Interviewer: The binder covers a patch of loop and helix on MreB, the rod shape-determining protein from Pseudomonadales.

The target is: MRKALTVELYVKVATDTFRISLLSEPGREQSFRSTEVFTTRRLLVGEFSIAENCLKKAIASVVGKSLIPKSVAVVIHPEEMVDGGLSQVEERIYRELCYGAGARKVALWVGKDLSPSELRKLLDKV

The starting minibinder is: MSEFRLLMEIYQEIVRGKGLDRFLKNVTPDQLDRLEQKIEEYFSGKIDEREALHAVNEILKER

Predicted structure:
């Protein structure tokens, strides 16, 4: 897929919230708070369908409408409930969440915020 | 609906501990532990979708 046909997104997850930026415009982060609660005591994404609906709308808002179909690639970065690392169950949940919200490629990251070049390296490995 | 979503709904009911009457009515604590483990094995890729659904159905039949 040519670069002009792929949109690369950095998606940060916090309590009931997604913060999304285009890798091409890292200073233009947008915040999308879910109208329904999706974070629970045990899981940051505890209500999967609610989180998925919120993320799907958020991605649509950031990507915008186009006559040319665009491929969406996401680095998803949970910022909360990450002490001790993510379980394989949590990793699966984040990957499925992104795919359900319309992503074609998904990379998962936990840690310090990444630069656009670091984000692209993660996306290139998938 | 994919089988992931069905298994995710059951998993959420287990983890929440509230409203155990949608999928998990009359399920014992032992059966809940076994269900949770099997669904986690599926999410972790240790067993496939068919294996997970079969195991979940067998546990629920024990009720």
């Amino acid at each position: 897929m040519r670069k002009a046909l792929t949109v690369e997104l950095y998606v940060k997850v916090a309590t009931d919230t997604f913060r999304i930026s285009l890798l091409s415009e890292p200073g233009r982060e947008q915040s999308f708070r879910s109208t329904e609660v999706f974070t629970t005591r045990r899981l940051l994404v505890g209500e999967f369908s609610i989180a998925e609906n919120c993320l799907k709308k958020a991605i649509a808002s950031v990507v915008g409408k186009s006559l040319i179909p665009k491929s969406v690639a996401v680095v998803i970065h949970p910022e909360e409930m990450v002490d001790g690392g993510l379980s394989q169950v949590e990793e699966r949940i984040y990957r499925e969440l992104c795919y359900g919200a319309g992503a074609r490629k998904v990379a998962l990251w936990v840690g310090k915020d990444l630069s656009p070049s670091e984000l692209r390296k993660l996306l290139d490995k998938v | 609906m994919s089988e992931f979503r069905l298994l995710m709904e059951i998993y959420q009911e287990i983890v929440r501990g509230k409203g155990l009457d949608r999928f998990l009515k009359n399920v014992t604590p032992d059966q809940l532990d076994r269900l949770e483990q099997k669904i986690e094995e599926y999410f972790s890729g240790k067993i496939d979708e068919r294996e997970a659904l079969h195991a979940v159905n067998e546990i629920l039949k024990e009720r």

What does that patch offer?

Designer: The target's F48, V89 and I93 form a hydrophobic surface, bordered by the charged E52, R92 and E96 and a loop from T40 to E47. Two binder helices lie across it. Every structure and binding verdict here comes from computation rather than experiment. Each mutant is compared with the template, the best design so far.

Interviewer: What happens with F4M and E40V?

Designer: Binder F4 rests against target F48, R92 and E96, and binder E40 against target V89. The pair is predicted to be severely damaging, with no reliable binding position. Losing the aromatic ring may matter, but either edit could be responsible.

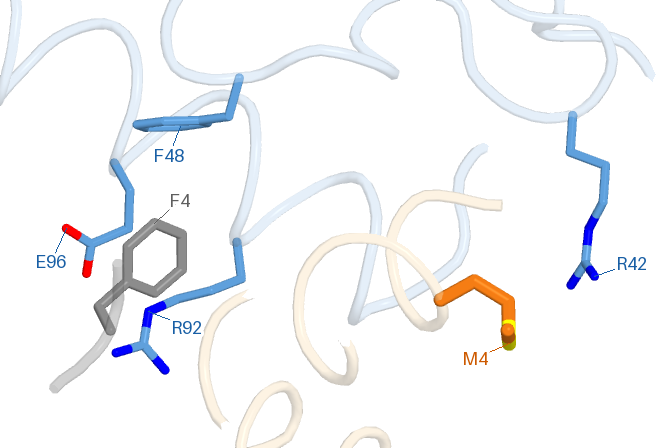
F4M is overlaid on the template's pose near target F48, R92 and E96, with the old side chain gray, the new orange and target residues blue. In every panel, a dashed line is a polar contact in that particular model; only those that persist from model to model count as bonds in the text.

Interviewer: And E36D with Y42M?

Designer: Binder E36 forms a salt bridge with target R42, while binder Y42 hydrogen-bonds to target R92. The predicted effect is strongly negative, and placement becomes uncertain. Aspartate may fall short of its partner, and methionine lacks tyrosine's hydroxyl.

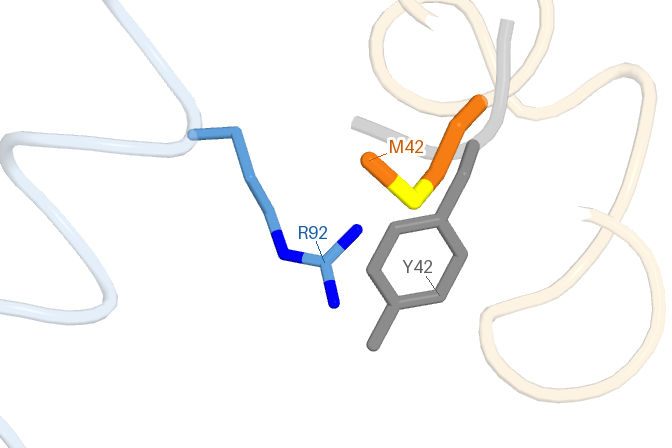
Y42M is overlaid on the template's pose beside target R92.

Interviewer: What about R5N and E40Y?

Designer: Binder R5 pairs with target E52, and binder E40 touches target V89. These edits are predicted to destabilize the complex greatly, leaving no dependable model. Asparagine cannot keep the salt bridge, and tyrosine may crowd its neighbors.

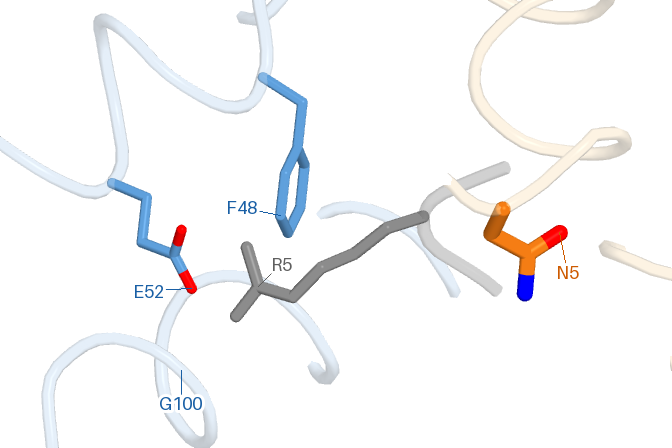
R5N is overlaid on the template's pose near target F48 and E52.

Interviewer: How do R5K and R16E fare?

Designer: The two arginines form salt bridges with target E52 and E47, respectively. This mutant is predicted to be advantageous and becomes the template. Binder K5 keeps its bridge and also touches target F48. Binder E16 now hydrogen-bonds to target T40 and the backbone of R41 and R42, although binder E36 loses its bridge. Engaging the loop may outweigh the lost charge pairs, but neither edit is isolated.

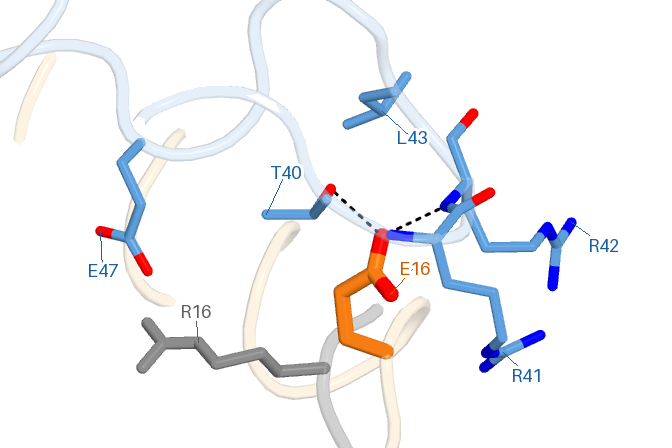
R16E is shown with target T40, R41, R42 and E47.

Interviewer: What comes of Y42W with G45Y?

Designer: Binder Y42 leans on and hydrogen-bonds to target R92, which binder G45 only grazes. The prediction is heavily negative, without a trustworthy arrangement. Both edits add bulk, perhaps too much, and the binder's loop may need glycine's flexibility.

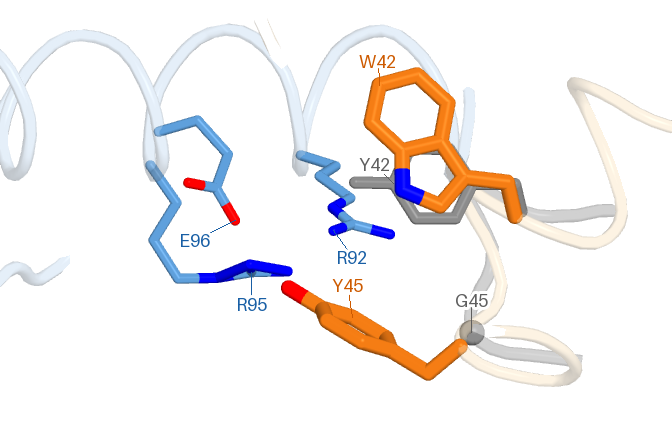
Y42W and G45Y appear beside target R92, R95 and E96.

Interviewer: And M8V with F43L?

Designer: Binder M8 sits against target G46, F48 and I93, and binder F43 against target V89 and R92. The edits are predicted to be very damaging, and no clear docking emerges. Smaller side chains plausibly leave the hydrophobic surface poorly covered.

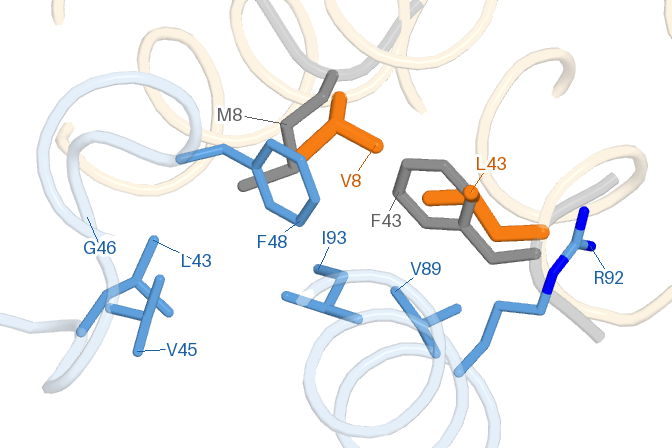
M8V and F43L are shown with target G46, F48, V89, R92 and I93.

Interviewer: What do V15L and L24K do?

Designer: Binder V15 makes a backbone hydrogen bond to target R42, while binder L24 has no consistent target contact. The pair is predicted to stabilize the complex, and both carry forward. Binder L15 nestles against target R42 and L43, although binder E16 loses some loop contacts. Binder K24 gains no steady partner, so leucine's longer reach is the likelier explanation, though unproven.

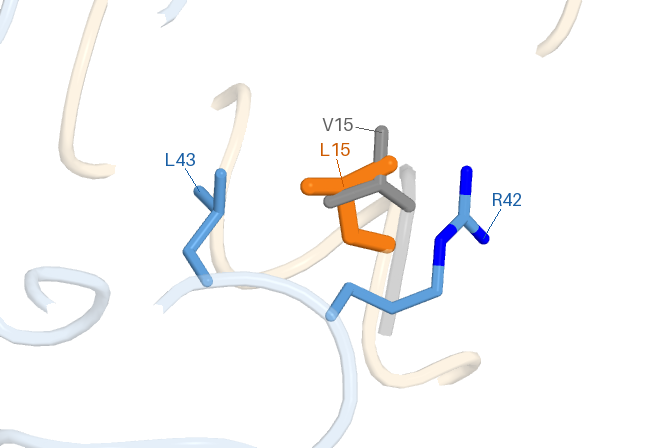
V15L appears beside target R42 and L43.

Interviewer: How about M1T and F4L?

Designer: Binder M1 has no regular partner, whereas binder F4 now touches target F48, R92, I93 and E96. A large negative effect is predicted, with the binder's position unresolved. Leucine may be unable to replace the ring's broad face, though M1T could contribute.

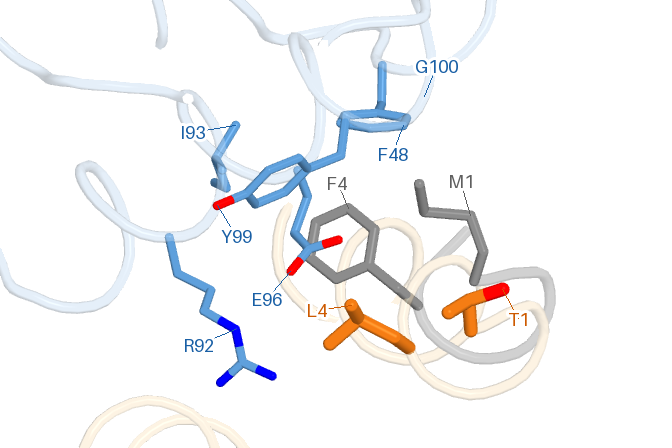
F4L and M1T are shown with target F48, R92, I93 and E96.

Interviewer: What if F4M comes with L15Y?

Designer: Binder F4 has those same partners, and binder L15 lies against target R42 and L43. This is predicted to be highly damaging. Binder Y15 keeps the loop contacts, but binder M4 retains only target F48 and E96. That fits a need for phenylalanine, although position 4 never changes alone.

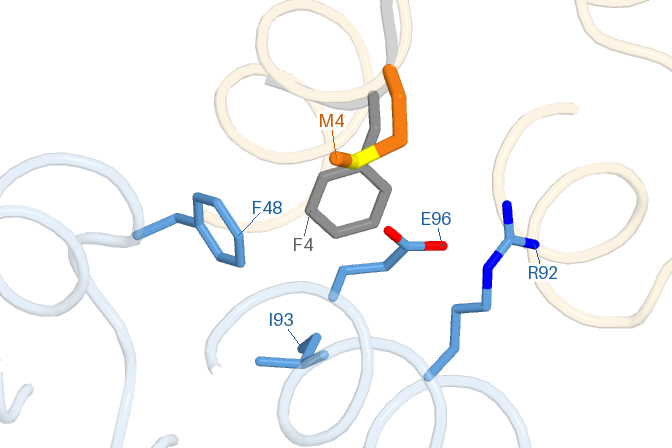
F4M appears among target F48, R92, I93 and E96.

Interviewer: And Q12N by itself?

Designer: Binder Q12 hydrogen-bonds to target T40 and touches target G46. The predicted effect is positive, so N12 joins the template. It hydrogen-bonds to target E47 and the backbone of G46, while binder Y11 gains contact with target L43, and binder E16 with target T40. Asparagine carries the same amide on a shorter arm, which apparently suits this loop's spacing.

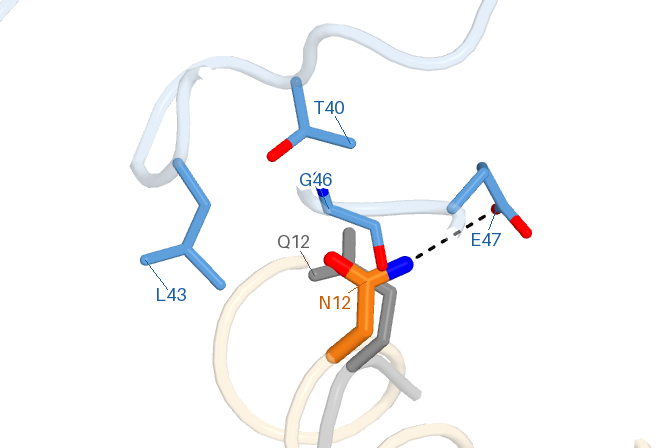
Q12N is shown with target T40, L43, G46 and E47.

Interviewer: What follows from L6Y and S44T?

Designer: Binder L6 makes no lasting target contact, and binder S44 just brushes target Q88 and V89. The mutant is predicted to be advantageous and is the new template. Binder T44 settles against both residues, probably through its extra methyl group. Binder Y6 finds no steady partner, though an indirect contribution remains possible.

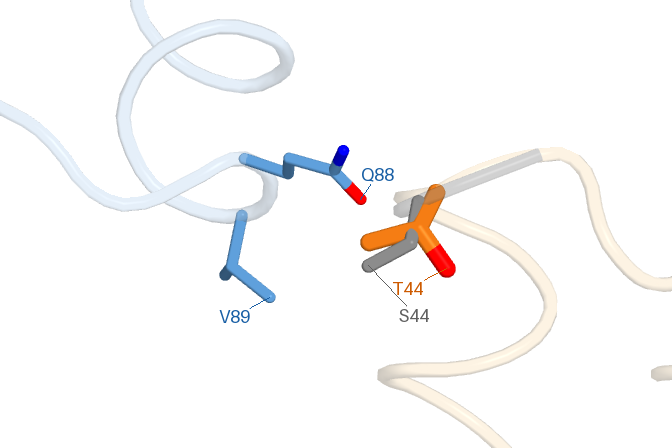
S44T appears beside target Q88 and V89.

Interviewer: What about Y11I with F43D?

Designer: Binder Y11 spans target L43 and V89, and binder F43 covers target V89 and R92. Severe destabilization is predicted, with no credible bound arrangement. Two aromatic rings disappear, and placing aspartate's charge against a hydrophobic surface is probably costly, even near an arginine.

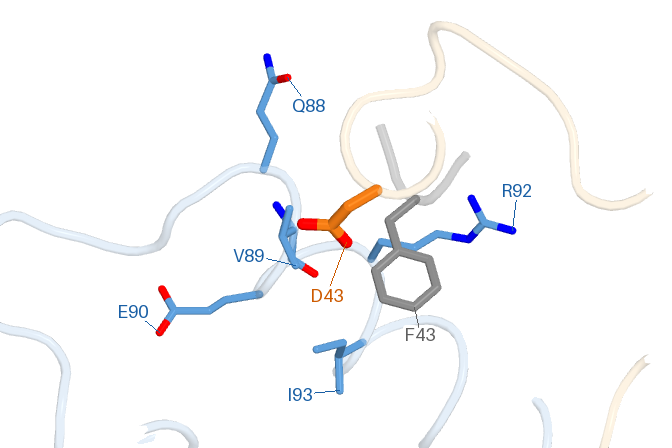
F43D is overlaid on the template's pose near target V89, E90, R92 and I93.

Interviewer: And E16R with T44S?

Designer: Binder E16 touches target T40, and binder T44 meets target Q88 and V89. Restoring the original residues is predicted to be damaging, though less drastically. Binder R16 still reaches target T40, but binder S44 hardly meets its partners, and binder L15 loses a backbone hydrogen bond to target R41. Either loss could explain it.

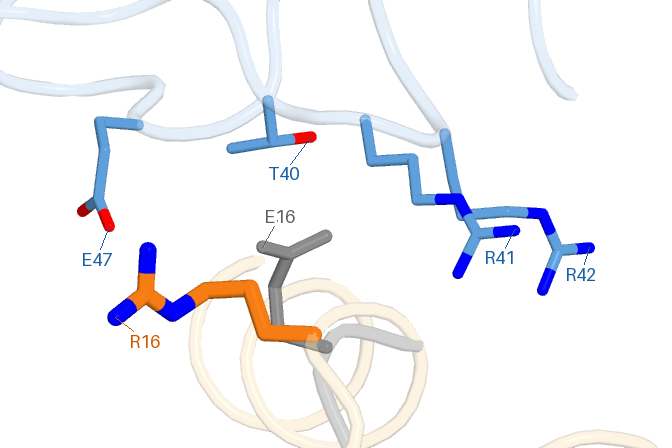
E16R is shown with target T40, R41, R42 and E47.

Interviewer: How do N12Y and L15I turn out?

Designer: Binder N12 bonds to target G46 and E47, while binder L15 contacts target R41, R42 and L43. The predicted effect is sharply negative, and the docking is unreliable. Tyrosine may be too large for asparagine's place, and isoleucine's branching near the backbone may fit the loop poorly.

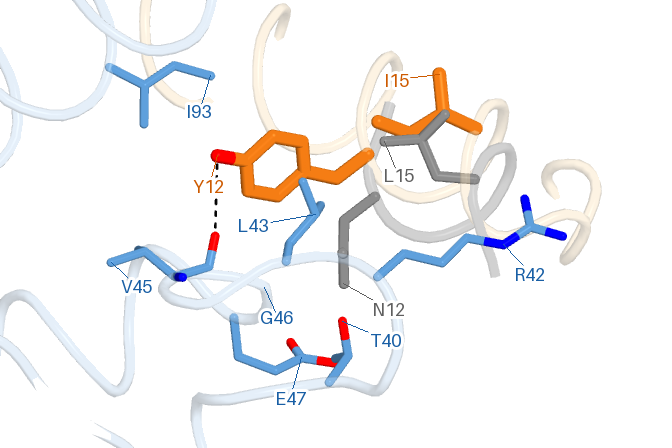
N12Y and L15I appear with target R42, L43, G46 and E47.

Interviewer: What happens with E16N and F43Y?

Designer: Binder E16 lies beside target T40, and binder F43 against target V89 and R92. The pair is predicted to destabilize the complex greatly, leaving no dependable contacts to interpret. Burying tyrosine's hydroxyl could be costly, but so could losing glutamate's charge.

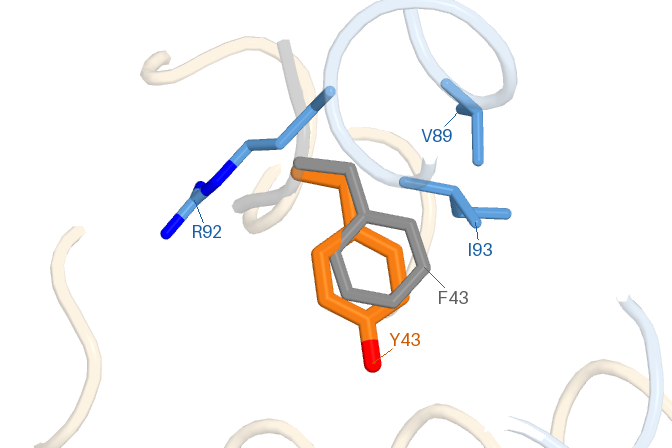
F43Y is shown with target V89, R92 and I93.

Interviewer: And N12T with Y42F?

Designer: Binder N12 hydrogen-bonds to target G46 and E47, and binder Y42 to target R92. The predicted effect is negative, so the template stands. Binder T12 keeps the bond to target G46 but loses E47, and binder F42 holds target R92 only through its own backbone. Both missing hydrogen bonds may contribute.

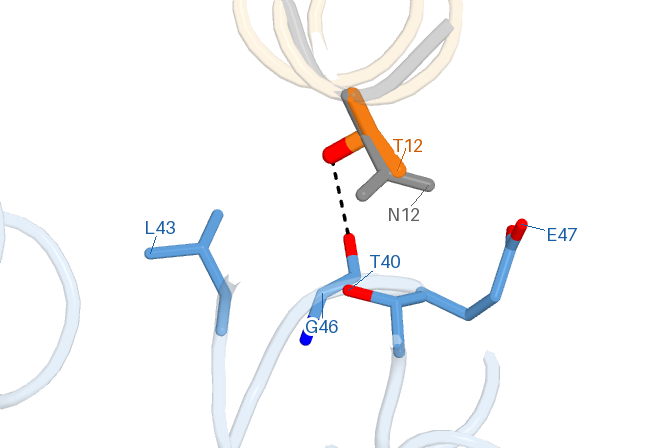
N12T appears with target T40, L43, G46 and E47.

Interviewer: Which design is best overall?

Designer: The one carrying K5, Y6, N12, L15, E16, K24 and T44. It is predicted to be far more favorable than the start, with a confidently modelled interface.

Its sequence is: MSEFKYLMEIYNEILEGKGLDRFKKNVTPDQLDRLEQKIEEYFTGKIDEREALHAVNEILKER

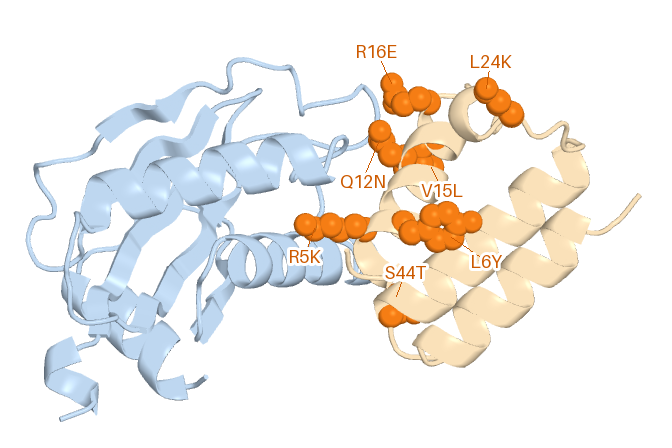
The final complex shows the target in pale blue and the binder in pale orange, with side chains that differ from the start as orange spheres.

Interviewer: So what does this target want from a binder?

Designer: The predictions favor broad hydrophobic coverage, with binder F4, M8, Y11 and F43 spread over target F48, V89 and I93. Along the target's loop, they favor a short amide at binder position 12, the only edit assessed alone, with leucine at 15 and glutamate at 16. Around the edge, they favor lysine at binder position 5 for target E52, tyrosine at 42 for target R92, and threonine at 44 for target Q88 and V89.

They disfavor shrinking the central hydrophobic residues, adding polarity at binder position 43, enlarging positions 12, 42 or 45, and removing the hydrogen-bonding groups of binder N12 and Y42. Those cautions come from paired edits, so each remains an inference.